Scientist: The starting design is a nanobody against an L,D-transpeptidase from Bifidobacterium, possibly just one domain of it.

The target sequence is: MYFGPITGRHAGTGEYQDWKSASSGTYPKLSSYSNLNLQIRLNDQVVLVRSGSKVIYAMTASTGKNSSTPKGDFTIGTRGKSFYDKTAKRGGNYWLQFKGDYRFQTVPTDSKGNYIESEAKQLGQAVTSGSVYLTVPDAQWLFEQLPANTPVHIA

The starting nanobody is: QVQLVESGGGLVQPGGSLRLSCAASGFPIKLYVMAWFRQAPGKEREGVSWLDYLEEEITYVDSVKDRFTISRHNANNTVYLQMNMLKPEDTAIYYCAAINFLSFTPGSFKPDYWGQGTQVTVSS

Predicted complex (target, then binder):
Amino acid sequence: MYFGPITGRHAGTGEYQDWKSASSGTYPKLSSYSNLNLQIRLNDQVVLVRSGSKVIYAMTASTGKNSSTPKGDFTIGTRGKSFYDKTAKRGGNYWLQFKGDYRFQTVPTDSKGNYIESEAKQLGQAVTSGSVYLTVPDAQWLFEQLPANTPVHIA
Amino acid sequence: QVQLVESGGGLVQPGGSLRLSCAASGFPIKLYVMAWFRQAPGKEREGVSWLDYLEEEITYVDSVKDRFTISRHNANNTVYLQMNMLKPEDTAIYYCAAINFLSFTPGSFKPDYWGQGTQVTVSS
């Protein structure tokens, strides 16, 4: 009998990302690169930071369920350290706006600013309302280093 | 805690098949170059096949081309090596390895993580 995966921690999805950790290890210094752009691969649940066509960092992401993350070409707009949406009863930290109310951000927070662990553990699955969730350190790194008006391509 | 756990090794006759699996935990395999290495008795560990998921590139060494197929299964965070038409010279300990996509350099295989290995023995 061929035996399948038995890790236990990855039940149901098979993908595992510690939401408290950097996705790909050591962060590059983005000021050392030109032609920075983001590429979101919806089918892969990955965000790529690129310099021209060269991928310089890769991040696990969660995007919108039911194809709710908009496809197309956008740019990074406003940003902020935190927000909370009373209607959705969810917030996020280290957010960067790319279209209307859609953001790159950390995994979600509650009204007290605590990360919602049950939702954070789903990172890597298309489960959001359209915004793009990242690990906490990945979001913080983008917030701190990604230039304004960085192009974003989502497909 | 990062782990790579190989399974599926064993004793098989020439011409037979085995399917190795490598279950990864602690990291998503889609962000890594996932590789199989092998070490035959008295020889250096050598690469067998590797899969760069993000660039959608698969490589095989010539001695296993058309007989071995590397694949991955998203739901299980697992990489497989299907080994067909096995030969006595395929006898080795097979290791799964993960190399961060950003640090992967062709010709310089310095994996970030190694599995414990699984023995494959091909004899009549």

Numbering each chain sequentially, with no antibody scheme, how does the nanobody sit?

Colleague: In CDR1, P28 rests on target Y16 and Q17, K30 reaches target E15 and the stretch from D44 to V46, and L31 lies against target S23 and A58. CDR2 hydrogen-bonds to target R41 and D44. CDR3 touches target S24 and the strand from V55 to Y57, while the framework meets target H10, G14 and E15. All structures and outcomes here are computed, coming from comparisons of predicted interfaces rather than from measurements.

Scientist: The first step is G26->W in CDR1, where the glycine only grazes target Y16. What happens?

Colleague: Predicted binding is essentially unchanged. The tryptophan merely brushes target E15 and Y16, and binder N77 loses its packing on E15. The added bulk apparently finds no pocket to fill. We keep the starting design as the incumbent, the best so far.

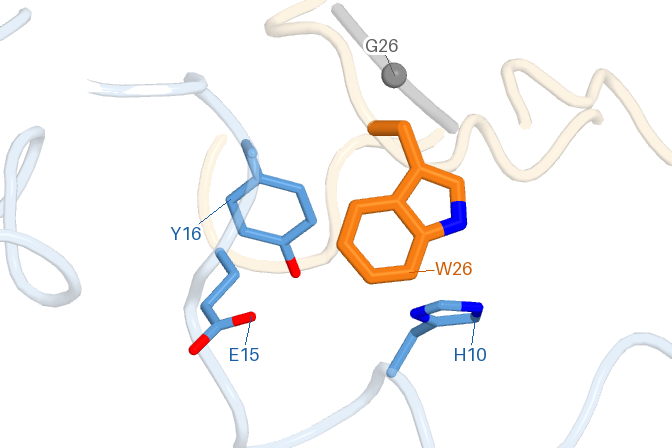
G26->W beside target H10, E15 and Y16, with the old side chain in gray, the new one in orange and target residues in blue. Dashes in these pictures mark polar contacts in a single prediction; the text follows the consensus of the predictions, so the two can differ.

Scientist: What about K30->E? The lysine packs on target E15 and V46, forms a salt bridge with E15 and hydrogen-bonds to the backbone of D44 and Q45.

Colleague: That is predicted to weaken binding sharply, and no reliable pose emerges. Glutamate probably brings negative charge too close to target E15 and D44, and it cannot donate the lysine's hydrogen bonds.

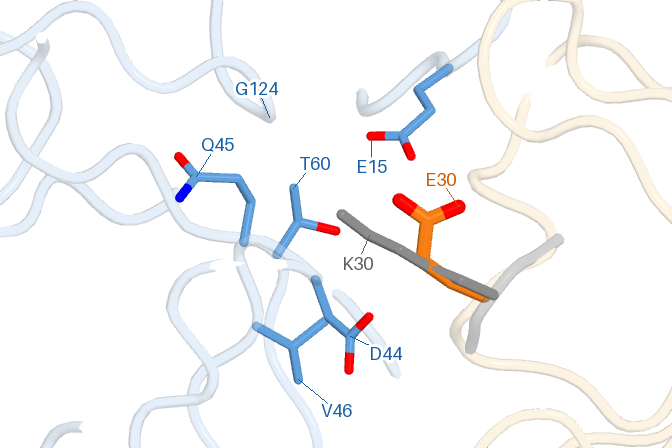
K30->E laid onto the earlier pose, near target E15, D44, Q45 and V46.

Scientist: And F27->M, at a CDR1 residue that makes only glancing contact with target Y16?

Colleague: It scores level with the incumbent, which stays. Methionine touches Y16 just as lightly. The pose shifts, and binder K30 trades its contacts with target E15 for a hydrogen bond to Y16, so that salt bridge seems replaceable.

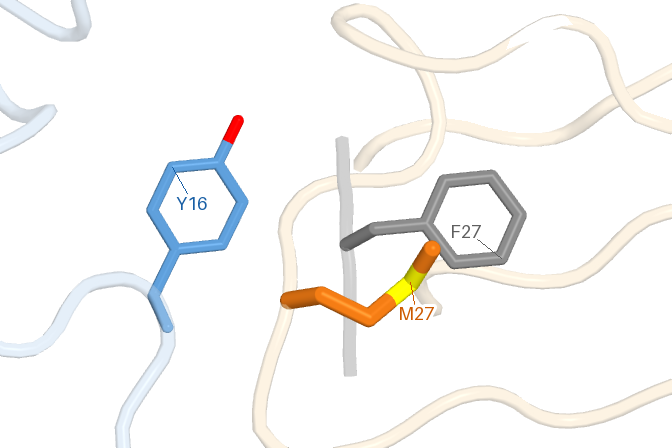
F27->M next to target Y16.

Scientist: In CDR2, Y53 packs on target D44 and hydrogen-bonds to it. How does Y53->D fare?

Colleague: It scores below the incumbent. The aspartate has no lasting contact, plausibly because it is short and shares D44's charge. As the nanobody shifts, CDR1 gains backbone hydrogen bonds to target Y16 and D18, but binder K30 lets go of target E15 and Q45.

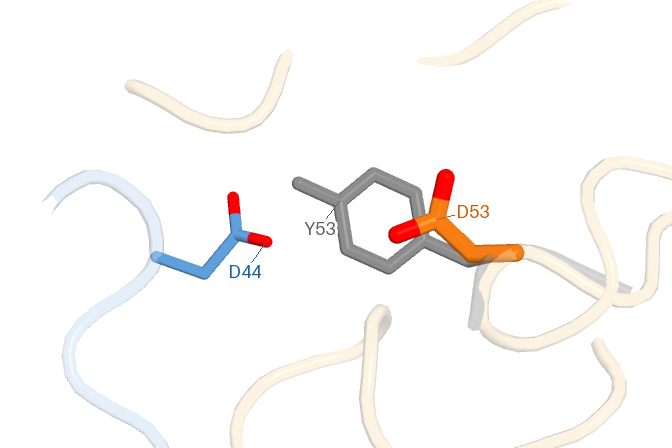
Y53->D next to target D44.

Scientist: Back at the lysine that reaches target E15 and D44 to V46, what does K30->D do?

Colleague: The score falls far below the incumbent's, with no dependable pose. Both acids fare alike regardless of length, which suggests that this acidic patch resists a negative charge, or needs the lysine's reach and donor group.

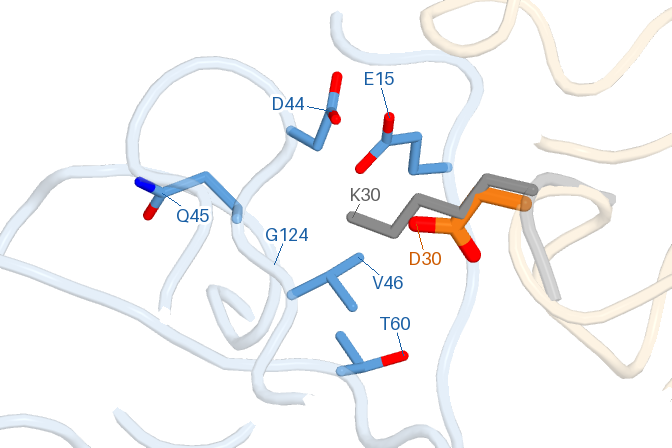
K30->D laid onto the earlier pose, near target E15, D44, Q45 and V46.

Scientist: L54, in CDR2, hydrogen-bonds through its backbone to target R41. What comes of L54->Q?

Colleague: Binding is predicted to weaken, and the placement becomes uncertain. Glutamine has the same backbone, so that bond alone doesn't explain it. Perhaps leucine better suits the nonpolar target residues nearby, V46 and L48.

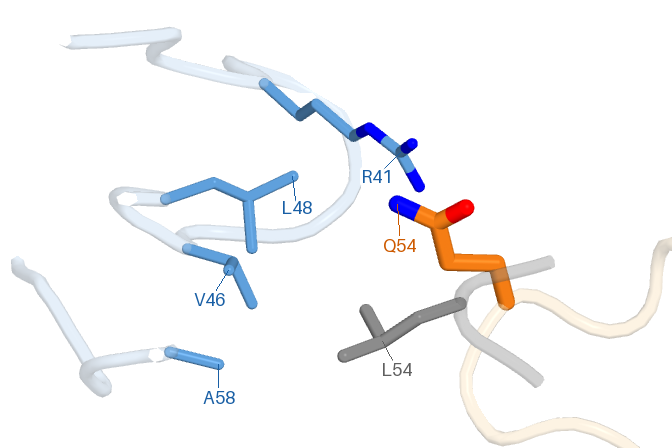
L54->Q laid onto the earlier pose, among target R41, V46, L48 and A58.

Scientist: Next is L31->T, in CDR1. The leucine sits against target S23 and A58.

Colleague: Threonine scores below the incumbent and yields no trustworthy pose. Being shorter and more polar, it probably cannot fill the space as leucine does.

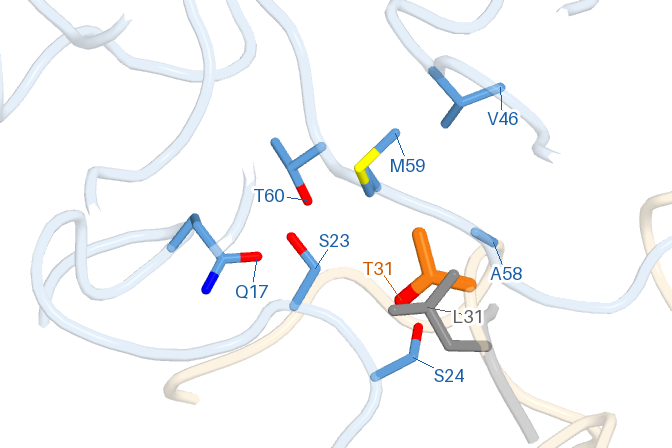
L31->T amid target residues including S23, A58 and M59.

Scientist: In CDR3, N100 hydrogen-bonds to the backbone of target S24. What follows from N100->F?

Colleague: Predicted binding holds about steady, so the incumbent remains. The ring lies on target S24 and G25, and in the shifted pose binder Y32 bonds to the backbone of target S23, while a few other contacts lapse. Packing seems to make up for the lost hydrogen bond.

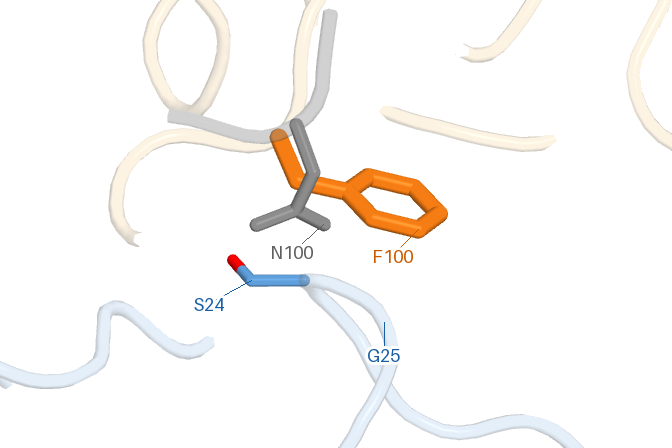
N100->F beside target S24 and G25.

Scientist: Its neighbor F101 packs on target V55. What about F101->H?

Colleague: That is predicted to strengthen binding greatly, and it becomes the incumbent. Histidine still packs on V55, but the nanobody shifts, bringing binder Y32 onto target S24 and binder L102 onto the target's P28. Binder K30 loses its packing on target E15 and its bond to Q45, and binder A75 releases target G14. A smaller, more polar ring may allow a better seating, though the contacts don't fully explain so large a gain.

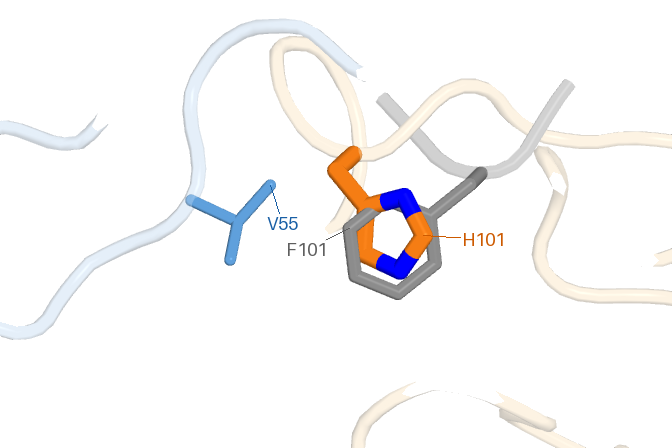
F101->H against target V55.

Scientist: With H101 in place, the next step is E55->D in CDR2. The glutamate just brushes target V55.

Colleague: The variant scores below the incumbent. Aspartate keeps no steady contact, and the pose moves. Despite some new packing elsewhere, binder K30 leaves target V46, Y32 leaves target S24, and Y53 loses its bond to target D44. The charge is the same, so the longer side chain likely matters.

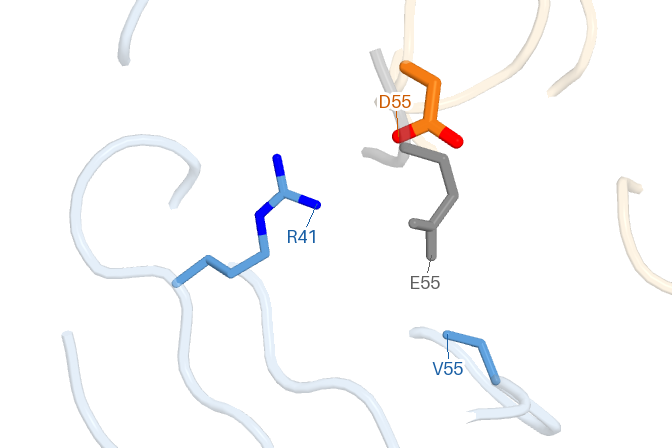
E55->D near target R41 and V55.

Scientist: The binder's own P28 now lightly touches target G14, E15, Q17 and T60. How does P28->F turn out?

Colleague: Predicted binding weakens markedly. The phenylalanine packs on target D18 and T60, but the nanobody adopts a different pose. Proline may hold CDR1 in shape, or the ring may be too large for the original arrangement.

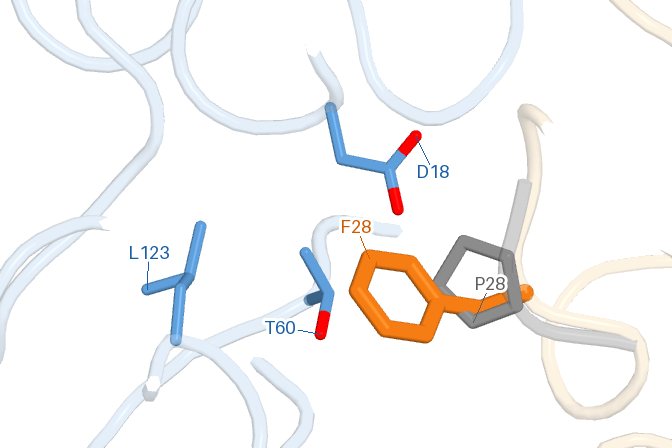
P28->F near target D18 and T60, with the old binder laid onto the new pose.

Scientist: And Y32->H, where the CDR1 tyrosine rests on target S24?

Colleague: It comes in below the incumbent. Histidine makes no persistent contact, although the shifted pose restores the backbone bond between binder A75 and target G14. Tyrosine's extra length is probably needed to reach the S24 loop.

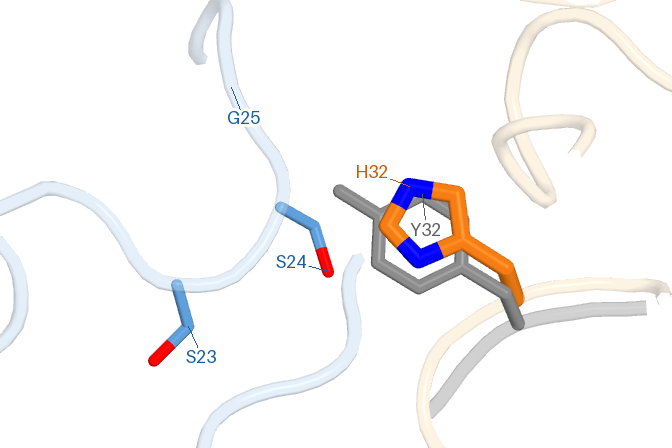
Y32->H beside target S23, S24 and G25.

Scientist: In CDR3, L102 leans on the target's P28. What does L102->I change?

Colleague: The score hardly moves, and leucine stays. Isoleucine packs on target Y33 and I56 instead, and binder L31 picks up target M59. These similarly sized nonpolar side chains seem to offer equivalent packing.

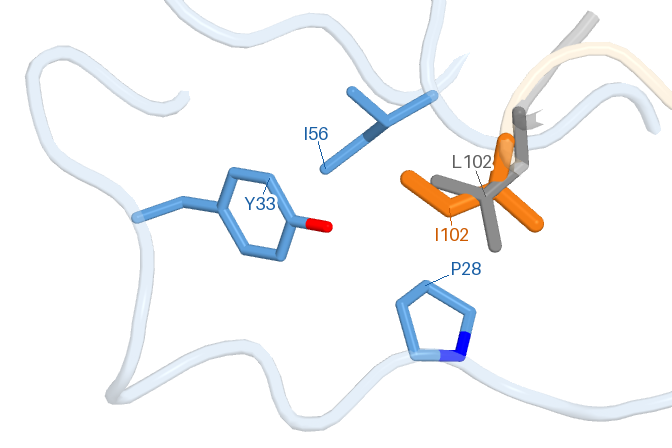
L102->I among target P28, Y33 and I56.

Scientist: Now Y53->R. The tyrosine still packs on target D44 and hydrogen-bonds to it.

Colleague: Arginine scores far below the incumbent, even though it forms a salt bridge with D44. The pose shifts, and while binder K30 regains target Q45, binder Y32 and L102 come off target S24 and P28. Since both charges do worse here, the neutral ring and its hydroxyl probably position the nanobody in a way that a charge pair cannot.

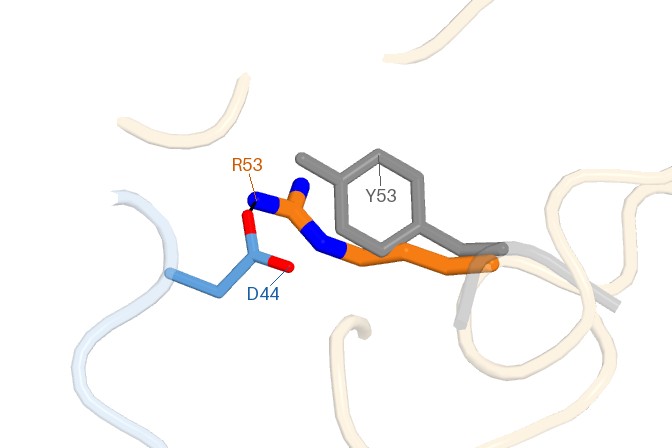
Y53->R next to target D44.

Scientist: What happens with L31->W, replacing the leucine against target S23 and A58?

Colleague: It is predicted to weaken binding severely, leaving no credible pose. Tryptophan is probably too bulky for the space between the target's loop and strand.

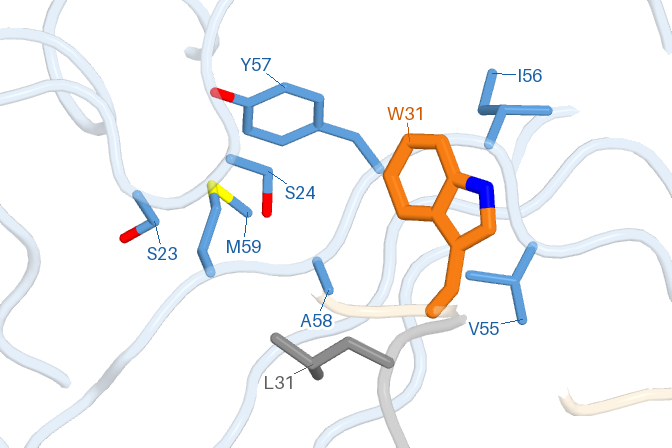
L31->W near target S23, S24 and the strand from V55 to M59.

Scientist: Then L102->A, again at the leucine on the target's P28?

Colleague: This scores above the incumbent and replaces it, with H101 retained. Alanine still packs on that proline and adds a backbone-to-backbone hydrogen bond with target I56. In the shifted pose, binder H101 also packs on I56, and binder E55 bonds to the backbone of target V55. The small side chain likely lets CDR3 approach the strand more closely than leucine or isoleucine allows.

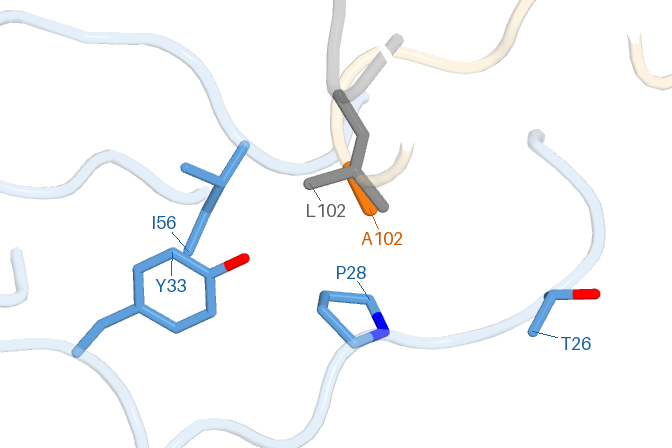
L102->A among target T26, P28, Y33 and I56.

Scientist: And L31->F, with the leucine still on target S23 and A58?

Colleague: It scores far below the incumbent, and its position cannot be predicted with confidence. With threonine and tryptophan also disfavored, the site appears to need a medium-sized nonpolar side chain, and to tolerate aromatic bulk especially poorly.

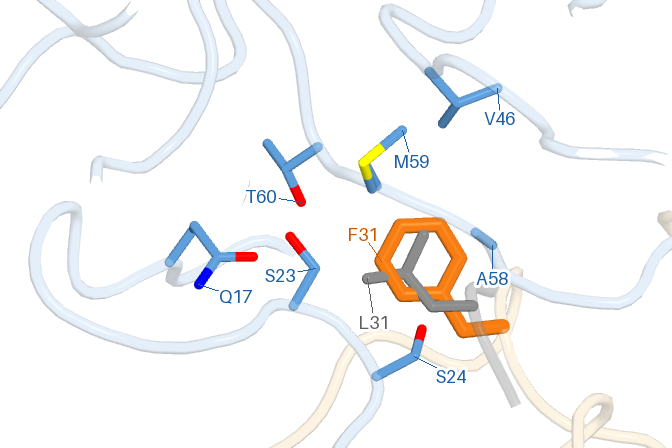
L31->F amid target residues including S23, A58 and M59.

Scientist: Which design comes out best overall?

Colleague: The one carrying F101->H + L102->A, which scores far above the start and has a confidently predicted interface.

Its sequence is: QVQLVESGGGLVQPGGSLRLSCAASGFPIKLYVMAWFRQAPGKEREGVSWLDYLEEEITYVDSVKDRFTISRHNANNTVYLQMNMLKPEDTAIYYCAAINHASFTPGSFKPDYWGQGTQVTVSS

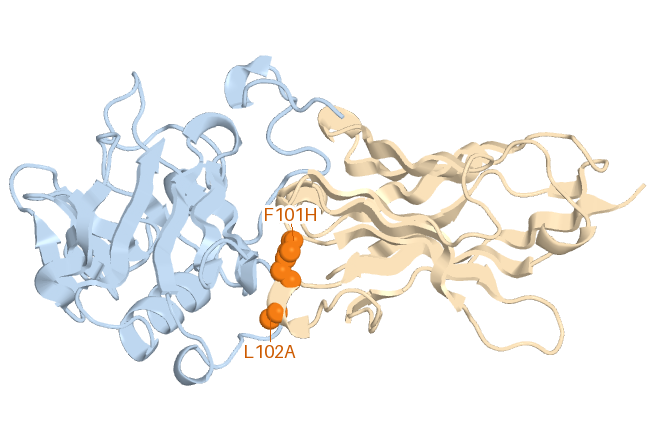
The whole final complex, with the target in pale blue, the binder in pale orange and the side chains from F101->H + L102->A as orange spheres.

Scientist: So what does this target want from a binder?

Colleague: The predictions favor a close fit along the target strand from V55 to A58. That means histidine at binder 101 on target V55 and I56, a small alanine at 102 bonding backbone to backbone with I56, and leucine at 31 against target A58 and S23. Glutamate at binder 55 reaches the same strand.

Around target D44, they favor tyrosine at binder 53 and lysine at 30, which in the final pose bonds to D44's backbone and packs on V46, despite the like-charged target R9 nearby. Leucine at binder 54 covers target L48 and bonds to R41. The target's S24 loop takes hydrogen bonds from binder Y32 and N100, and proline suits binder 28, beside target E15.

Binder positions 26, 27 and 100 tolerate the substitutions tried, without gain. The predictions argue against acids at 30, either charge at 53, aromatic bulk at 28 or 31, polar replacements for the leucines at 31 and 54, and shorter side chains at 32 and 55.